Student: The target is a CdiI immunity protein domain-containing protein from Gammaproteobacteria, possibly a single domain of it: MKNDEKVVSAIFEELFFDNLPRYKNLLSGNLSVGSDAYSKASCVISNLGNEERDAIFSFLKLVIADTASVIFGTVDGSHFPNGIIEDFKLMYGTDEIQGCLQDYFIAQAEAAGTYK

The starting design is an 89-residue minibinder: MEELKKDLEKLMEEVSSLNDADDTSANARKAYLAFVPVKHKSRGYKELLYDPEIRETYEKLNKYSVNNAFFDKDLVYDYAKRLYELLSQ

The two are predicted to dock like this:
Amino acid sequence: MKNDEKVVSAIFEELFFDNLPRYKNLLSGNLSVGSDAYSKASCVISNLGNEERDAIFSFLKLVIADTASVIFGTVDGSHFPNGIIEDFKLMYGTDEIQGCLQDYFIAQAEAAGTYK
Amino acid sequence: MEELKKDLEKLMEEVSSLNDADDTSANARKAYLAFVPVKHKSRGYKELLYDPEIRETYEKLNKYSVNNAFFDKDLVYDYAKRLYELLSQ
Repeated sequence: MKNDEKVVSAIFEELFFDNLPRYKNLLSGNLSVGSDAYSKASCVISNLGNEERDAIFSFLKLVIADTASVIFGTVDGSHFPNGIIEDFKLMYGTDEIQGCLQDYFIAQAEAAGTYK
Repeated sequence: MEELKKDLEKLMEEVSSLNDADDTSANARKAYLAFVPVKHKSRGYKELLYDPEIRETYEKLNKYSVNNAFFDKDLVYDYAKRLYELLSQ
């Protein structure tokens, strides 16, 4: 596996197979009584049925994927947020890996059904 | 330059042929795949993006072609057409 694919795949796995299930479990647990964003979201989600929760978490997958795609595209030099006009180089050790990070990420997300 | 304009024409044709009854994510993926050659060739002609109007038009096209949540086939078409026109001046 090439280094750019390896790095993208590791990030994908952390975002969707480690972090997202953890958020899902934490928000589906005991009701929180605090006023922070987590406590408020847990309270709202606790009042929903399973189909409503699944719909929300399916949408969160899209938000996470689109967010990562913006970052990868920016580092790849194919997306230019306002005021960002210079090139980036991304080094993994001595290997320059930017250029196709967004392509690899989106392909992996599609194969995993993230956009469905 | 002519290759980039051909890729823009192919993108416009692809999004024009999309069926609104099809799944939205499937349509977004088809548009993205047609946009990929445009994205890569635009990087090869990076000096074109120093023009603010060309850059803004390209960034709008990118926004509506790449991100699933923002996909809009009509905006992809309109911005692809506008970019084609700007490159033809």

What is the site like?

Tutor: The target offers helical residues, including L62, D66, V70, Q102, D103 and E110, and loop residues, including D76 to P81, I85 to D87 and Y115. Acidic side chains mix with hydrophobic ones. Every structure and binding effect here is computed, not measured. The starting design, which cannot be placed reliably on the target, is our first incumbent, the best design so far, on which each step builds.

Student: What comes of S to E at position 25 with R to H at position 43?

Tutor: The pair is predicted to be deleterious and is dropped. Both sit in the binder's second helix, but with no dependable pose before or after, contacts cannot explain the result.

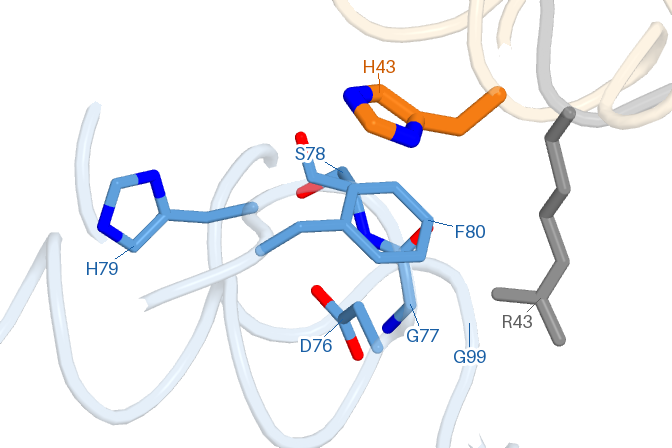
R to H at position 43 near target residues D76 to F80 and G99, with the old side chain gray, the new one orange and target residues blue. The close-ups each come from a single predicted structure, whose polar contacts are dashed; the text goes by what most predictions agree on, which may be fewer bonds.

Student: And L to P at position 49?

Tutor: The modelled interaction gets weaker, so leucine stays. Proline lacks a backbone amide hydrogen and may disturb the binder's third helix, though neither version docks convincingly.

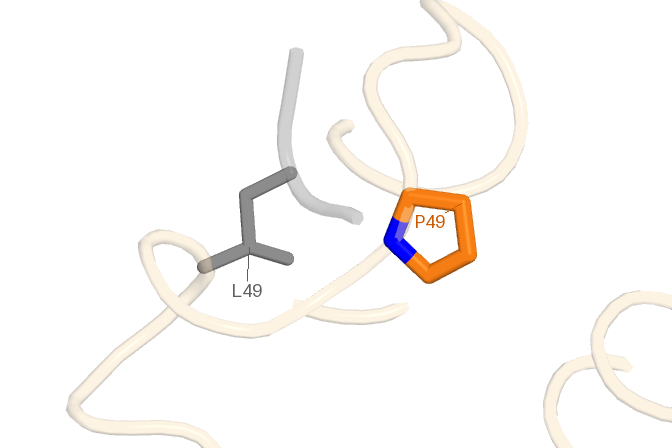
L to P at position 49, with the old binder overlaid on the new pose and no target residue near enough to draw.

Student: What about L to M at position 49?

Tutor: That is predicted to be neutral, and the incumbent stands. Flexible methionine rests against target F80, but this hydrophobic contact alone seems insufficient.

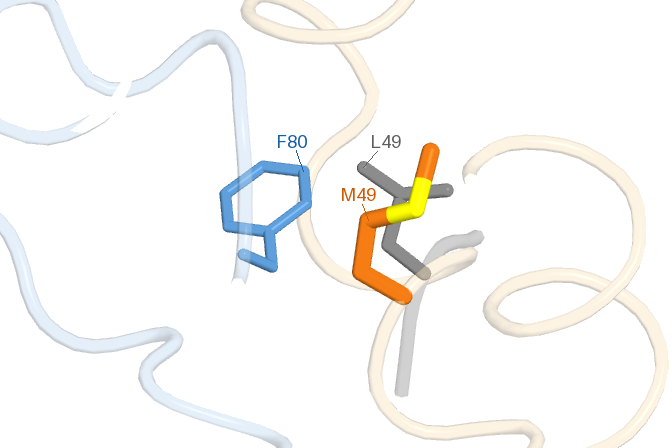
L to M at position 49, beside target F80.

Student: How does K to L at position 46 fare?

Tutor: It weakens the modelled interaction and is discarded. The third helix loses a positive charge, but both poses are too uncertain to supply an explanation.

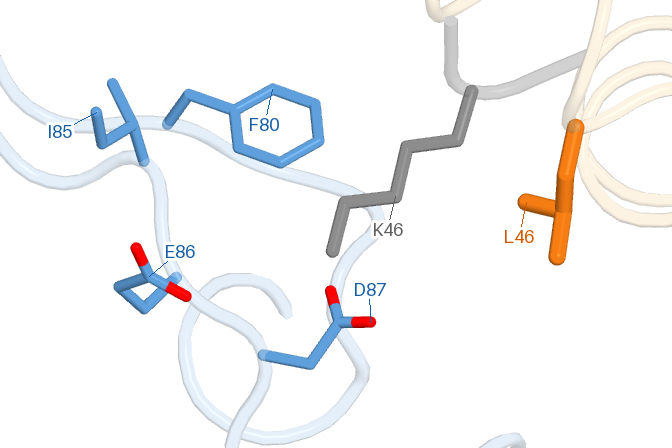
K to L at position 46, with target F80, I85, E86 and D87.

Student: And V to Y at position 66?

Tutor: This mutation is predicted to be deleterious, so valine remains. Tyrosine adds bulk to the fourth helix; with the binder's placement still unresolved, no particular contact can be blamed.

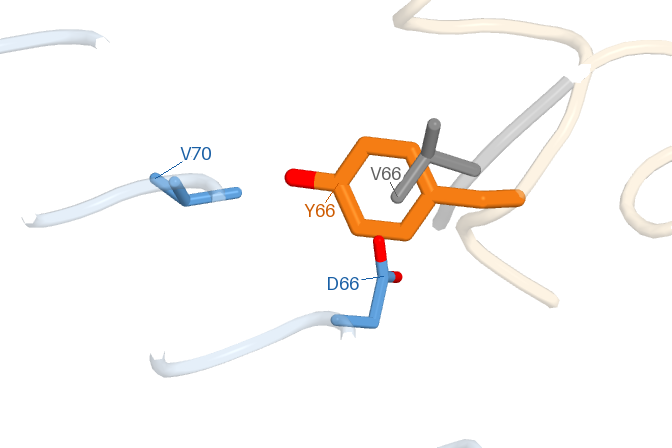
V to Y at position 66 near target D66 and V70, with the old binder overlaid on the new pose.

Student: What does L to R at position 49 do?

Tutor: The modelled interaction gets much stronger, making this the incumbent. Where leucine gave no reliable pose, arginine lies against target F80, hydrogen-bonds to the I85 backbone and forms a salt bridge with D87. Since methionine also reaches F80, the charged, hydrogen-bonding tip probably makes the difference.

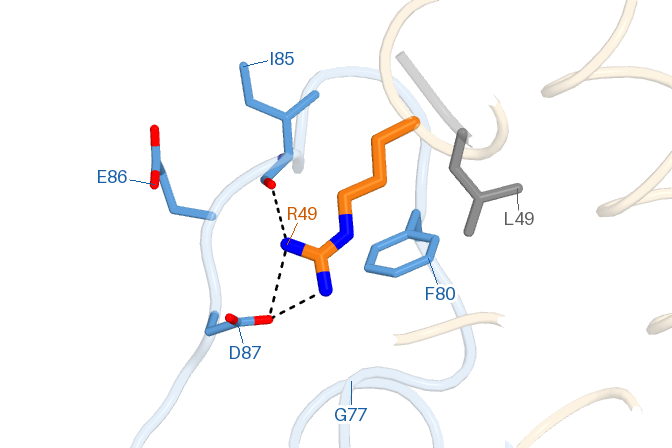
L to R at position 49, with target F80, I85, E86 and D87.

Student: What about N to L at position 67?

Tutor: It is predicted to be beneficial and is kept. In this binder loop, asparagine touches target D66, while leucine also reaches V70. Covering that valine with a nonpolar side chain plausibly accounts for the gain.

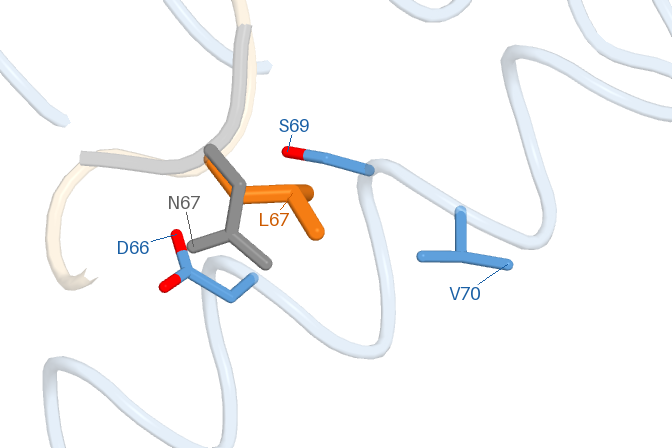
N to L at position 67, with target D66, S69 and V70.

Student: And R to L at position 55?

Tutor: The modelled interaction is essentially unchanged, so arginine stays. From the fourth helix, it hydrogen-bonds to the target backbone at F80, P81 and I84, whereas leucine simply leans on F80. Meanwhile binder R49 gains packing against target I85, and binder N62 switches its hydrogen bond from target S78 to H79. These exchanges may roughly cancel.

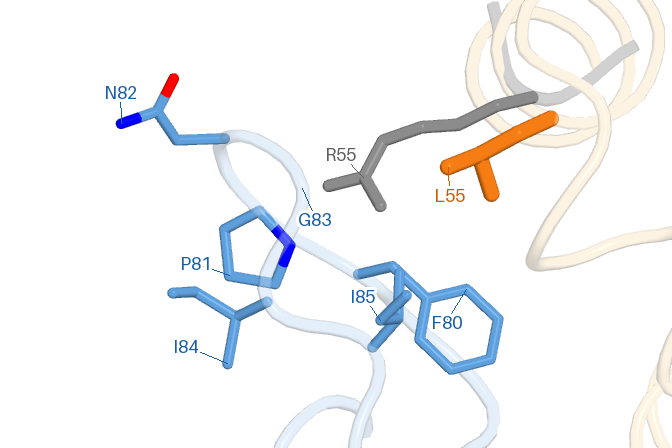
R to L at position 55, beside the target stretch from F80 to I85.

Student: How about K to Y at position 46?

Tutor: The prediction is neutral, and the incumbent is retained. Neither side chain keeps a lasting contact with the target here, which fits the lack of effect.

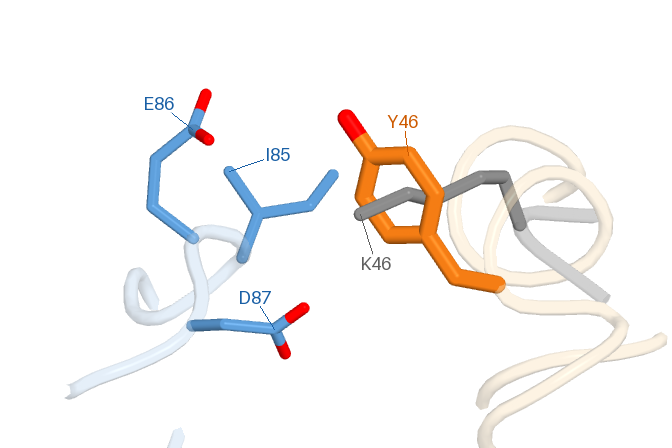
K to Y at position 46, with target I85, E86 and D87.

Student: What happens with K to H at position 39?

Tutor: The modelled interaction gets much weaker, and the mutation is rejected. Lysine, on the second helix, touches target S78, hydrogen-bonds to Q102 and pairs with the charge of D103. With histidine, the binder no longer has a trustworthy pose. Shorter and mostly uncharged, histidine probably cannot replace those interactions.

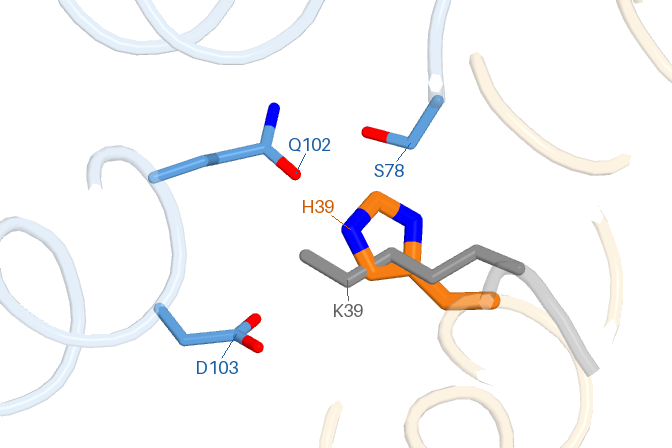
K to H at position 39, with target S78, Q102 and D103.

Student: And R to V at position 49 together with R to V at position 55?

Tutor: This step is predicted to be strongly deleterious, so both arginines remain. Binder V49 touches target I85 but lacks the backbone hydrogen bond, the F80 packing and the D87 salt bridge. Binder V55 loses its hold on the target loop. Earlier steps make position 49 the likelier cause, but neither valine is tested alone.

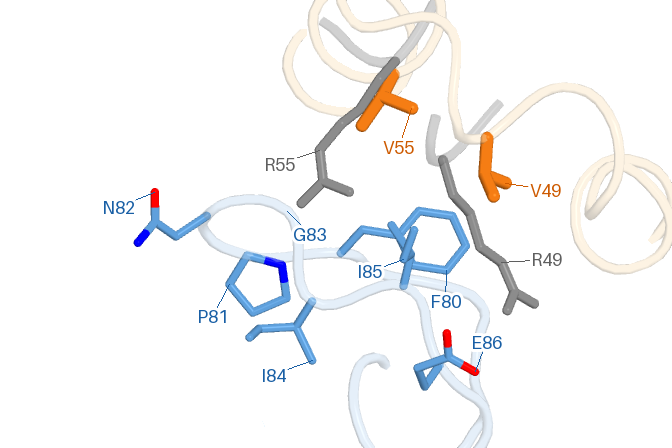
R to V at positions 49 and 55, beside target residues F80 to E86.

Student: What about H to Y at position 40 with E to S at position 59?

Tutor: Together they make the modelled interaction far weaker and are dropped. On the second helix, tyrosine keeps histidine's hydrogen bond to target D103 and adds packing there. On the fourth, serine keeps glutamate's bond to the target F80 backbone, but loses the H79 hydrogen bond and the packing against H79 and F80.

Binder R43 and R55 also lose bonds to the target backbone at D76 and F80, respectively, although R55 gains contact with target I85, and binder N62 with H79. Serine's short reach is a plausible cause, but the effects cannot be separated.

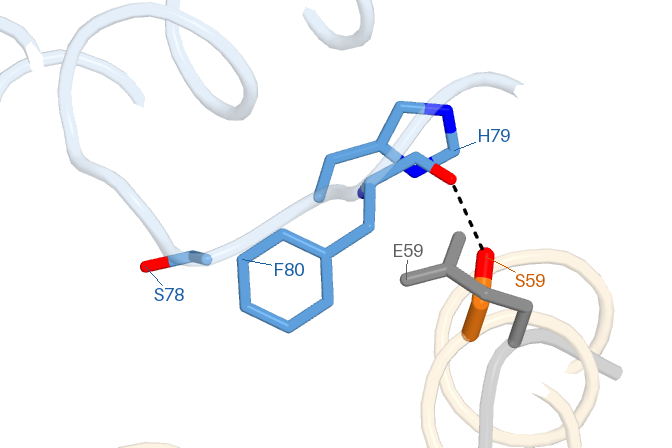
E to S at position 59, with target S78, H79 and F80.

Student: And K to Q at position 46 with E to D at position 59?

Tutor: The combination is predicted to be deleterious, leaving the incumbent in place. Position 46 makes no persistent contact either way. Aspartate preserves the charge and still touches target F80, but loses H79 and the bond to the F80 backbone. That suggests length matters at 59, though glutamine may contribute.

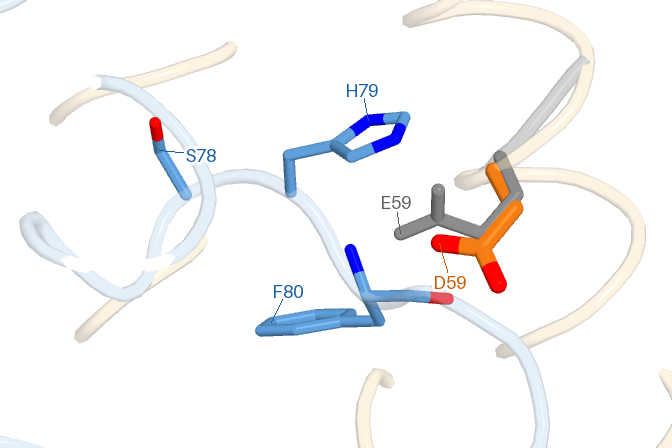
E to D at position 59, with target S78, H79 and F80.

Student: How does N to K at position 68 fare?

Tutor: The modelled interaction gets stronger, and lysine joins the incumbent. This loop residue still bonds through its backbone to target D66 and rests against Y115, and now adds a salt bridge to E110. The new charge pair apparently outweighs a lost hydrogen bond between binder Y32 and target D103.

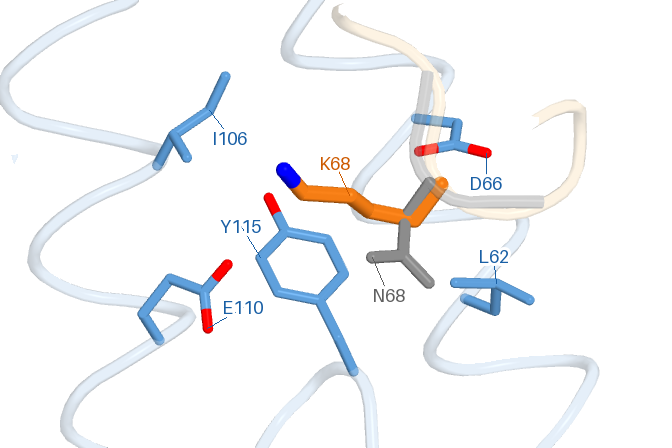
N to K at position 68, with target L62, D66, I106, E110 and Y115.

Student: What of K to T at position 39 with A to G at position 69?

Tutor: They are predicted to be highly deleterious and are not kept. Threonine still touches target S78 but loses Q102 and D103. Glycine, in the binder loop, keeps the backbone bond to target D66 but lacks the methyl group that meets L62. Binder Y32 regains its bond to target D103, while binder R43 slips off G77. The histidine result points toward losing lysine as a cause, without clearing glycine.

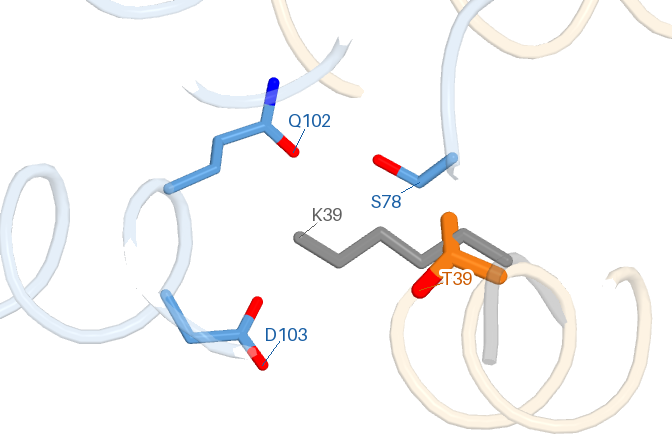
K to T at position 39, with target S78, Q102 and D103.

Student: And L to E at position 67?

Tutor: The modelled interaction weakens, so leucine is retained. Glutamate still touches target D66 and V70, but brings a negative charge close to that of D66. Repulsion is the likely cost.

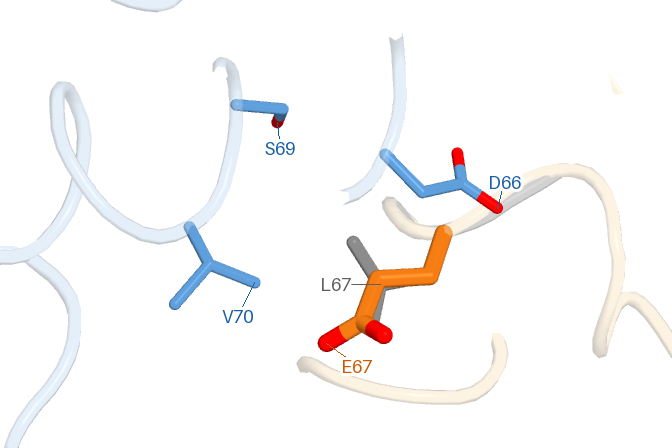
L to E at position 67, with target D66, S69 and V70.

Student: What about L to Y at position 33 with S to F at position 42?

Tutor: This pair is predicted to be beneficial, and both second-helix mutations are carried forward. Leucine has no stable target contact, whereas tyrosine lies against target E110 and hydrogen-bonds to it. Serine only grazes target S78, whereas phenylalanine settles against F80.

Elsewhere, binder K46 gains a salt bridge to target D87, binder R49 packs against I85, and binder Y50 hydrogen-bonds to E86, while binder R55 gives up its bonds to the target backbone. The gain may come from either mutation or from this wider adjustment.

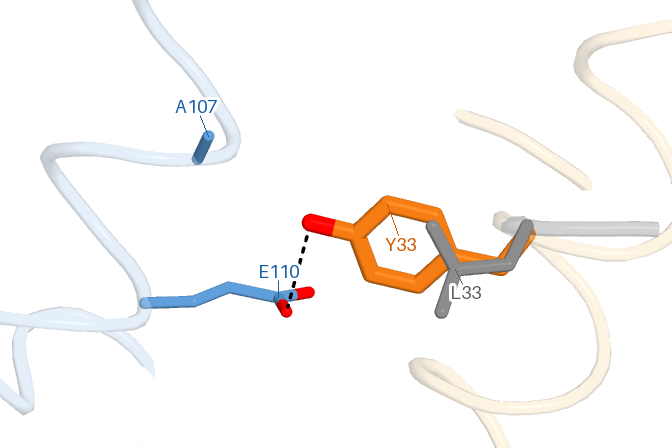
L to Y at position 33, with target A107 and E110.

Student: Which design is best overall?

Tutor: The present incumbent, which carries Y33, F42, R49, L67 and K68. Its modelled interaction is much stronger than the starting design's, and its interface is predicted with confidence. Its sequence is: MEELKKDLEKLMEEVSSLNDADDTSANARKAYYAFVPVKHKFRGYKELRYDPEIRETYEKLNKYSVLKAFFDKDLVYDYAKRLYELLSQ

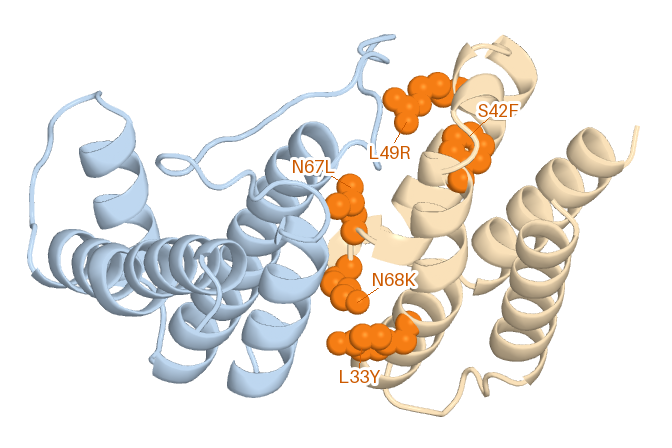
The final complex, with the target pale blue, the binder pale orange and side chains that differ from the start as orange spheres.

Student: So what does this target want from a binder?

Tutor: The predictions favor long, positive side chains facing its acids: binder R49 at target D87, K39 at D103 and K68 at E110. Single mutations show the largest effects at positions 49 and 39.

They also favor nonpolar cover, with binder L67 on target V70 and, less certainly, F42 on F80 and A69 on L62. Polar groups with enough reach appear useful too, namely binder E59 at target H79 and Y33 at E110, though that evidence comes from paired mutations. Position 55 accepts arginine or leucine.

Avoid proline at 49, replacing the lysine at 39, and negative charge at 67, beside target D66. The paired steps also caution against shorter side chains at 49, 55, 59 and 69.